# A minibinder meets a Bowmanella DUF1203 protein

The target is a DUF1203 domain-containing protein from Bowmanella: MSFQFHTLDHQQFEPLYGLSEQELAKHGVLTARVDHPNSYPCRITLQLPEPGERMLLVNYWHLDVESPFRSCYAIYVREGQVSRHYQPGEIPVMFKTRRMALRAFCPQHRLKLAALVADEPELRQHIEQYLANPEVEYLHLHSATHGCYLARISRPA

The starting binder has 86 residues: HHDLDEMEELLEILQQILERLERFAKSKLVSKGMKELIKQAMQQIQELMQEVQEAIEQGNANGERSKKHRKRLRDILDYYFFYTWV

Backbone model:
């Protein structure tokens, strides 16, 4: 079963771009300057950022639906970025080297299947298996340890 | 995927990680302690790249080796850069 990764729409974060730390704090938003090679995954691009870039730490409702699974948590977005498009079958490089938590939801937004995946072959296999299941509507990928939302995955349009 | 394709993809991933680590090693924002960890991680990754290249050249590319080498990469990154993905 083919699949497609989706990034967040950068337009929802544009009002935060260029604000001072004091102004961002009024929106409950924190900042970080990128000083670590294996951290700060951006949800607008699904890429790890470059040294010195400013990241915004935002509370984000990744499953803002009428369901017991309704949820939000902290995410990073790279200030000033525009949404990156991924092609069917393309897996963002940053997901190829780390353990992830994959979650599969039905049309009523209930969690039907879940797995920890250790590498790209396992991730690809589980994505394809889950999207072949007729009960599954979409997938969410989360950080395995801290549980933050990373990406949505669906069948291609 | 063919087992050779998985090993060649791993080699590309390792090269991309090395290039990224080099960019951080040159940055003024990266602490001396982190630069030392980067140098040690790069050495381990270069050794892994050599092992992957040798396996490809010797016709030893298979799924079990791919899984072993990918686990080693994950272990290297966890040991040197254990940091939370928020």
């Amino acid at each position: 079963m083919s699949f497609q990764f989706h990034t967040l729409d950068h337009q929802q974060f544009e009002p935060l771009y260029g604000l001072s730390e004091q102004e961002l704090a009024k929106h409950g938003v924190l900042t970080a300057r990128v000083d670590h090679p294996n951290s700060y995954p951006c949800r607008i691009t699904l890429q790890l950022p470059e040294p010195g870039e400013r990241m915004l730490l935002v509370n984000y409702w990744h499953l803002d639906v009428e369901s017991p699974f309704r949820s939000c948590y902290a995410i990073y977005v790279r200030e000033g970025q525009v949404s990156r498009h991924y092609q069917p079958g393309e897996i963002p490089v940053m997901f190829k080297t780390r353990r992830m938590a994959l979650r599969a939801f039905c049309p009523q937004h209930r969690l039907k299947l879940a797995a920890l995946v250790a590498d790209e072959p396992e991730l690809r296999q589980h994505i394809e298996q889950y999207l072949a299941n007729p009960e599954v509507e979409y997938l969410h990928l989360h950080s395995a340890t801290h549980g933050c939302y990373l990406a949505r995955i669906s069948r291609p349009a | 995927h063919h087992d050779l394709d998985e090993m060649e993809e791993l080699l590309e991933i390792l090269q991309q990680i090395l290039e990224r680590l080099e960019r951080f090693a040159k940055s003024k924002l990266v602490s001396k302690g982190m630069k030392e960890l980067i140098k040690q991680a790069m050495q381990q990754i270069q050794e892994l790249m050599q092992e992957v290249q040798e396996a490809i050249e010797q016709g030893n590319a298979n799924g079990e080796r791919s899984k072993k080498h990918r686990k080693r990469l994950r272990d290297i990154l966890d040991y040197y850069f254990f940091y939370t993905w928020v």

The site centers on the target's H36–P41 and L48–G52 loops and its V93–M100 stretch. The binder meets them with three helices and a C-terminal tail.

Every structure and every change in binding here is computed, and none has been confirmed by measurement. Each step mutates the best design so far.

## Helix 1 and the target's loops

Step 1, F24M, is predicted to lower affinity. The phenylalanine on helix 1 spans two target loops, touching V34 through P37 as well as E50 and P51. Methionine keeps only H36, P37 and P51, suggesting that a flexible chain covers this surface less well than a broad ring.

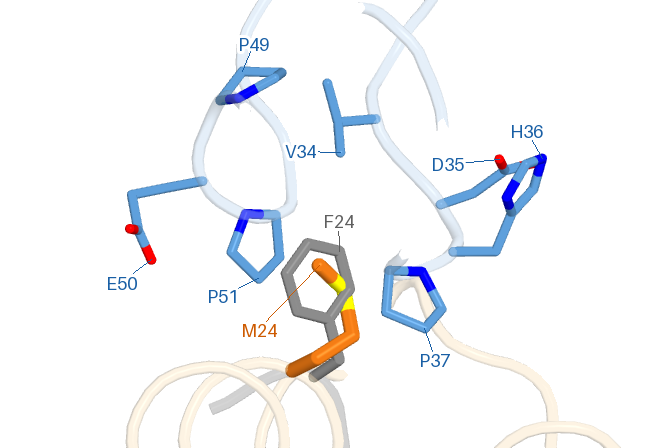
F24M, with the old side chain in gray, the new one in orange and target residues including H36, P37 and P51 in blue. Here and below, any dashes link polar atoms that lie close in one sampled model; the text goes by what most predictions agree on, which may be fewer bonds.

## Helix 3

If K67R is made in step 2, binding is likely to be comparable. The lysine only grazes target E122, and arginine finds no lasting partner, so there seems little at stake. K67 stays.

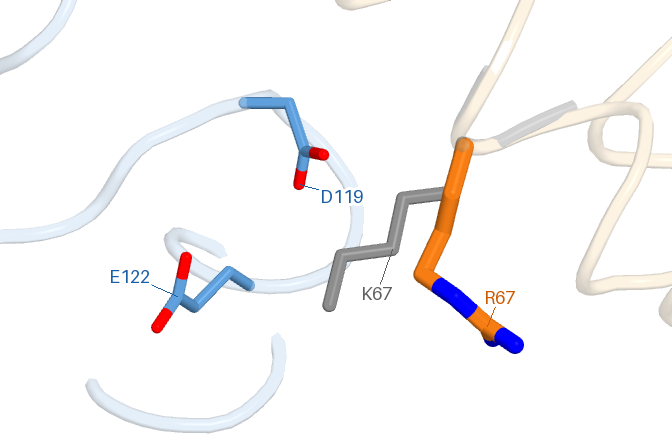
K67R with target D119 and E122.

With L77Y in step 3, modelled binding appears unaffected. Leucine just brushes target N38 and T97, while the larger tyrosine rests against N38 and R98. The added contact brings no evident benefit, and L77 stays.

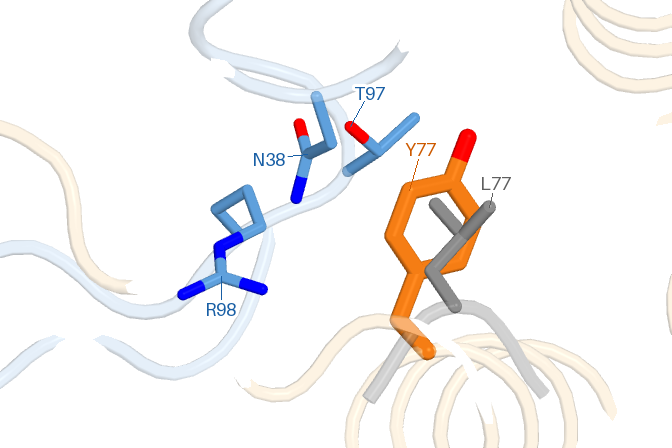
L77Y with target N38, T97 and R98.

## Helix 1 and the tail

Step 4 applies R23K/Y83V and is expected to yield an equivalent binder. Lysine preserves the positive charge and the salt bridge to target E50. In the tail, valine still touches target S39, adding H36 and a backbone hydrogen bond to R98, while binder R20 and F24 lose their E50 contacts. Gains and losses may cancel, and neither mutation is kept.

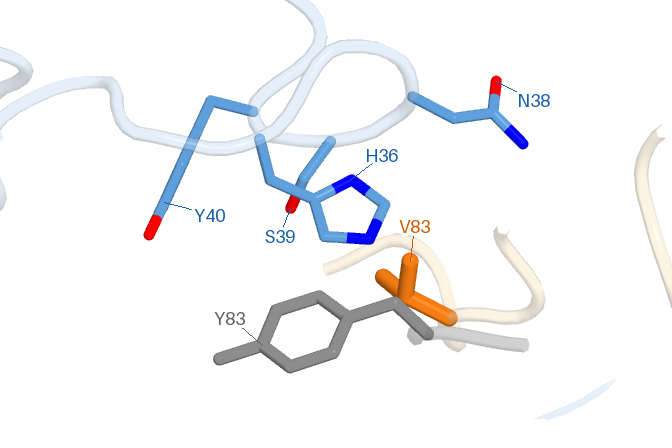
Y83V with target H36, N38, S39 and Y40.

On the prediction for step 5, R20Y would make binding stronger. Arginine touches target L48 and hydrogen-bonds to the backbone of P37, L48 and P49. Tyrosine lies against P37 and L48 and bonds to the backbone of N38. A rigid ring with a polar tip plausibly suits this mix of nonpolar side chains and exposed backbone. This becomes the best design so far.

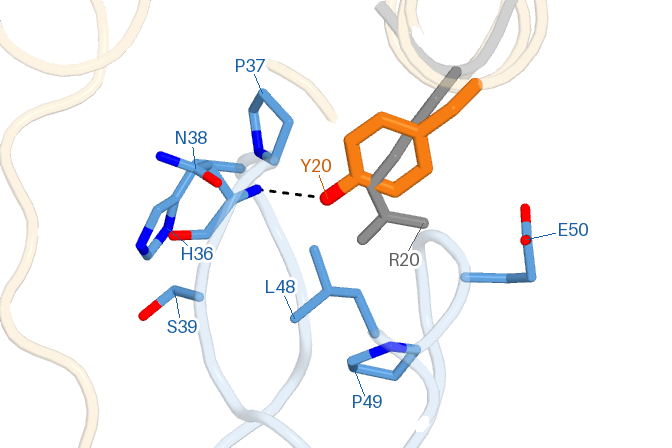
R20Y with target P37, N38 and L48.

## The flanks of the site

Step 6, Q16A/R70K, is predicted to reduce affinity. Alanine gives up the glutamine's contact with target V93, and lysine merely skims target E120 where arginine leaned on D119 and P121. Either loss could outweigh the new salt bridge from binder D78 to target R99. Both mutations are dropped.

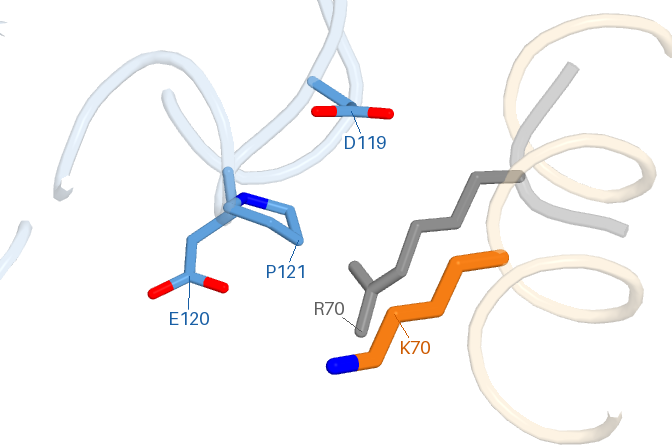
R70K with target D119, E120 and P121.

If L29H/T84P is made in step 7, binding is likely to be better. In the loop after helix 1, histidine adds target P51 to the leucine's contact with G52. In the tail, proline loses the threonine's hydrogen bond to target H146 but stays against it, and its backbone bonds to target S39. Proline may also steady the tail. The pair joins the best design so far, though neither mutation can be credited alone.

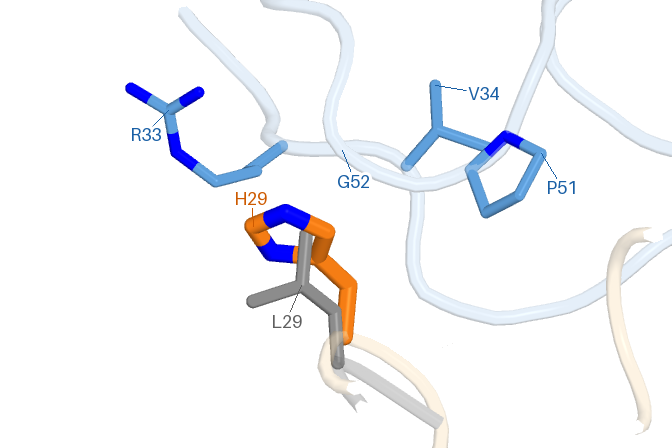
L29H with target P51 and G52.

## The tail and neighboring helix 3

With W85M in step 8, computed binding appears diminished. Tryptophan sits among target P41, L48, M94, F95, R98, M100 and L150 and hydrogen-bonds to the N38 backbone. Of these, methionine keeps only P41, R98 and M100, probably leaving a largely hydrophobic pocket underfilled. W85 stays.

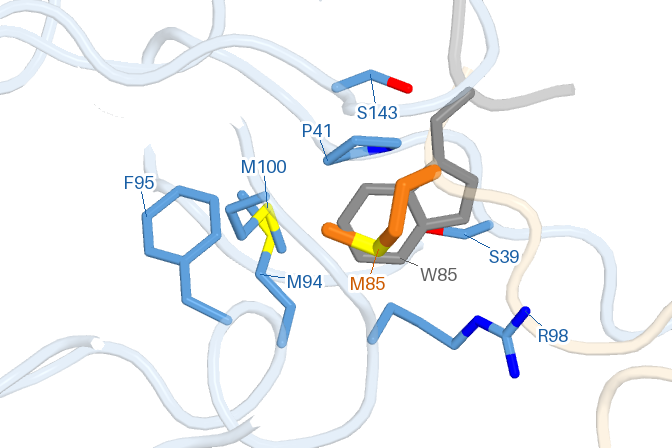
W85M with target P41, M94, F95, R98 and M100.

Step 9 applies D78E/W85M and is expected to yield a looser binder. The longer glutamate reaches target R99 for a salt bridge that aspartate lacks, but methionine now touches only target S39. The bridge apparently cannot make up for the vacated pocket, and the pair is discarded.

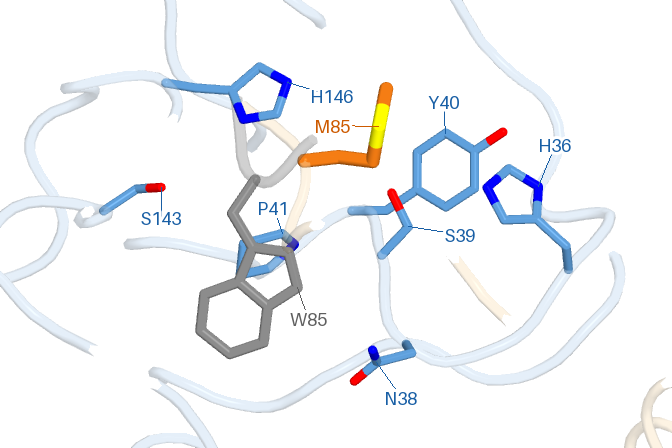
W85M with target S39, P41 and S143.

On the prediction for step 10, Y83D/V86Q would make binding no different. Aspartate loses target H36 but hydrogen-bonds to S39, and glutamine loses target A74 but still meets Y76 and C148. Their backbone bonds to target R98 and R43 survive, which may explain the tolerance. Neither is adopted.

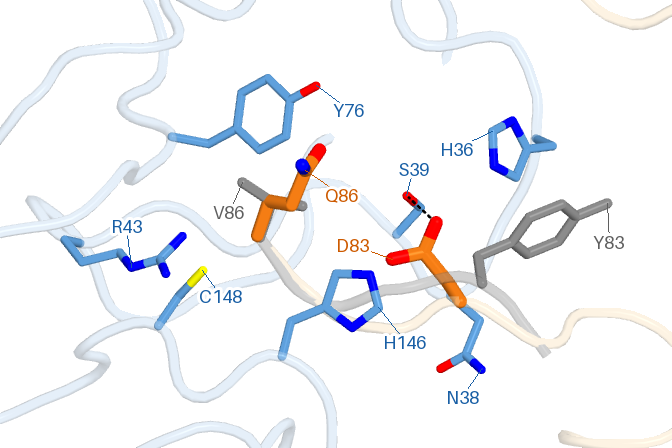
Y83D and V86Q with target S39, R43, Y76 and C148.

Step 11, R74D/F81L, is predicted to cost affinity. Aspartate turns a like-charge pairing with target R99 into a salt bridge, but forfeits the arginine's packing and hydrogen bond at target A118. Leucine keeps target P37 and the backbone bond to N38, yet loses the ring's packing against N38. The lost contacts may matter more than the improved charge, and the pair is set aside.

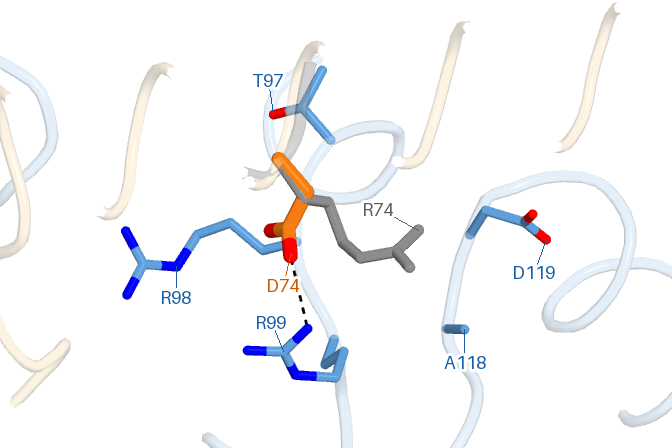
R74D with target R99 and A118.

If D78E/V86Q is made in step 12, binding is likely to be similar. This time glutamate, like the aspartate it replaces, has no steady partner, so its bridge to target R99 looks unreliable. Glutamine trades target A74 for a backbone bond with Y76, while binder W85 loses its bond to target S143. The best design so far stands.

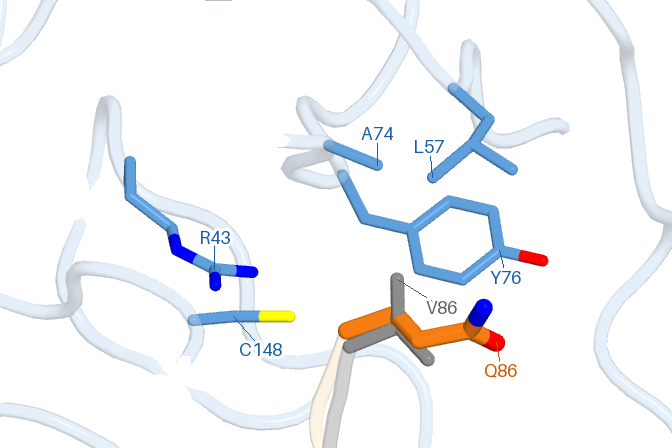
V86Q with target R43, A74, Y76 and C148.

With L77R in step 13, modelled binding appears weakened. Arginine makes more contact than leucine, lying against target N38 and R98 and bonding to the T97 backbone. Neutral tyrosine also reached N38 and R98 without a penalty, so repulsion from the positive R98 is a plausible cause. L77 stays.

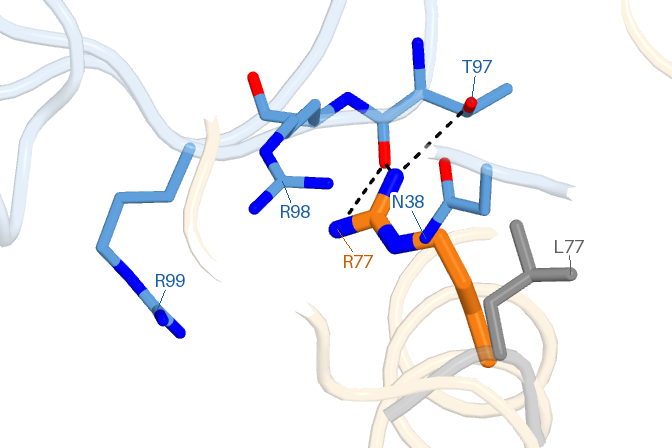
L77R with target N38, T97, R98 and R99.

## Around the target's P37 and P51

Step 14 applies H29A/Y83D and is expected to yield a binder on a par with the best design so far. Alanine holds target P51 but loses G52, and aspartate loses target H36 while keeping S39 and the backbone bond to R98. Neither ring seems essential, but the mutations are not carried forward.

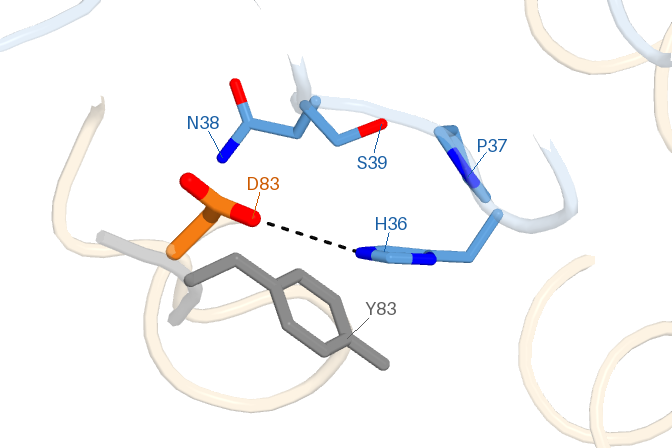
Y83D with target H36, P37, N38 and S39.

On the prediction for step 15, Y20F/Y83K would make binding much weaker. Phenylalanine keeps target P37 and L48 and adds P49, but lacks the hydroxyl to bond with the N38 backbone. Lysine gains a hydrogen bond to target Y40 and loses the backbone bond to R98. Binder F81 and P84 also lose their backbone bonds to target N38 and S39. A hydrogen-bond network seems to unravel, though either mutation could be responsible, and both are rejected.

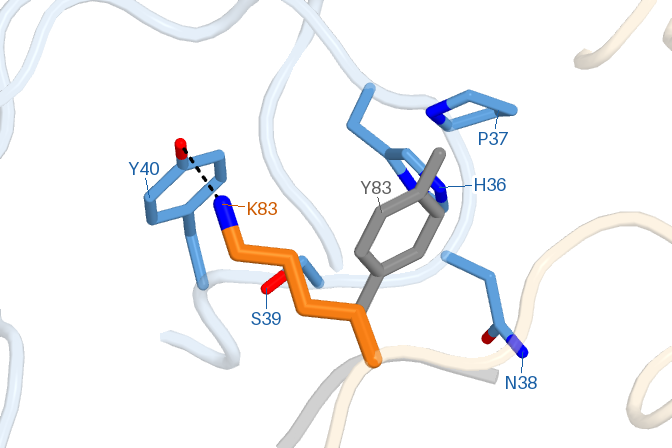
Y83K with target H36, S39 and Y40.

## The whole interface

The best design overall carries R20Y/L29H/T84P. It is predicted to bind far better than the start, with a confidently modelled interface.

Its sequence is: HHDLDEMEELLEILQQILEYLERFAKSKHVSKGMKELIKQAMQQIQELMQEVQEAIEQGNANGERSKKHRKRLRDILDYYFFYPWV

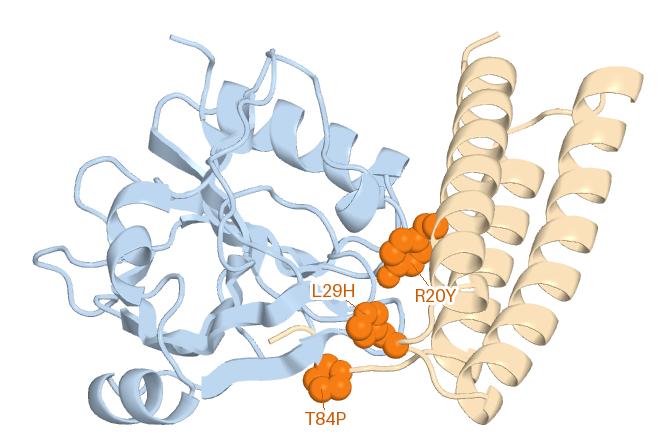
The final complex, with the target in pale blue, the binder in pale orange and the side chains changed by R20Y/L29H/T84P as orange spheres.

The predictions favor three aromatic anchors on the binder: tryptophan at 85 to fill the hydrophobic pocket, phenylalanine at 24 to span two target loops, and tyrosine at 20 to combine packing with a hydrogen bond to the target's backbone. They also favor H29 and P84 as a pair, and a tail whose backbone stays bonded to the target.

Binder positions 23, 29, 67, 83 and 86 accept some substitutions, mostly tested in pairs. The predictions argue against methionine at 24 or 85, arginine at 77 beside target R98, the combinations Q16A/R70K and R74D/F81L, and above all Y20F/Y83K. On this surface, a new salt bridge to target R99 is not expected to repay the loss of close packing.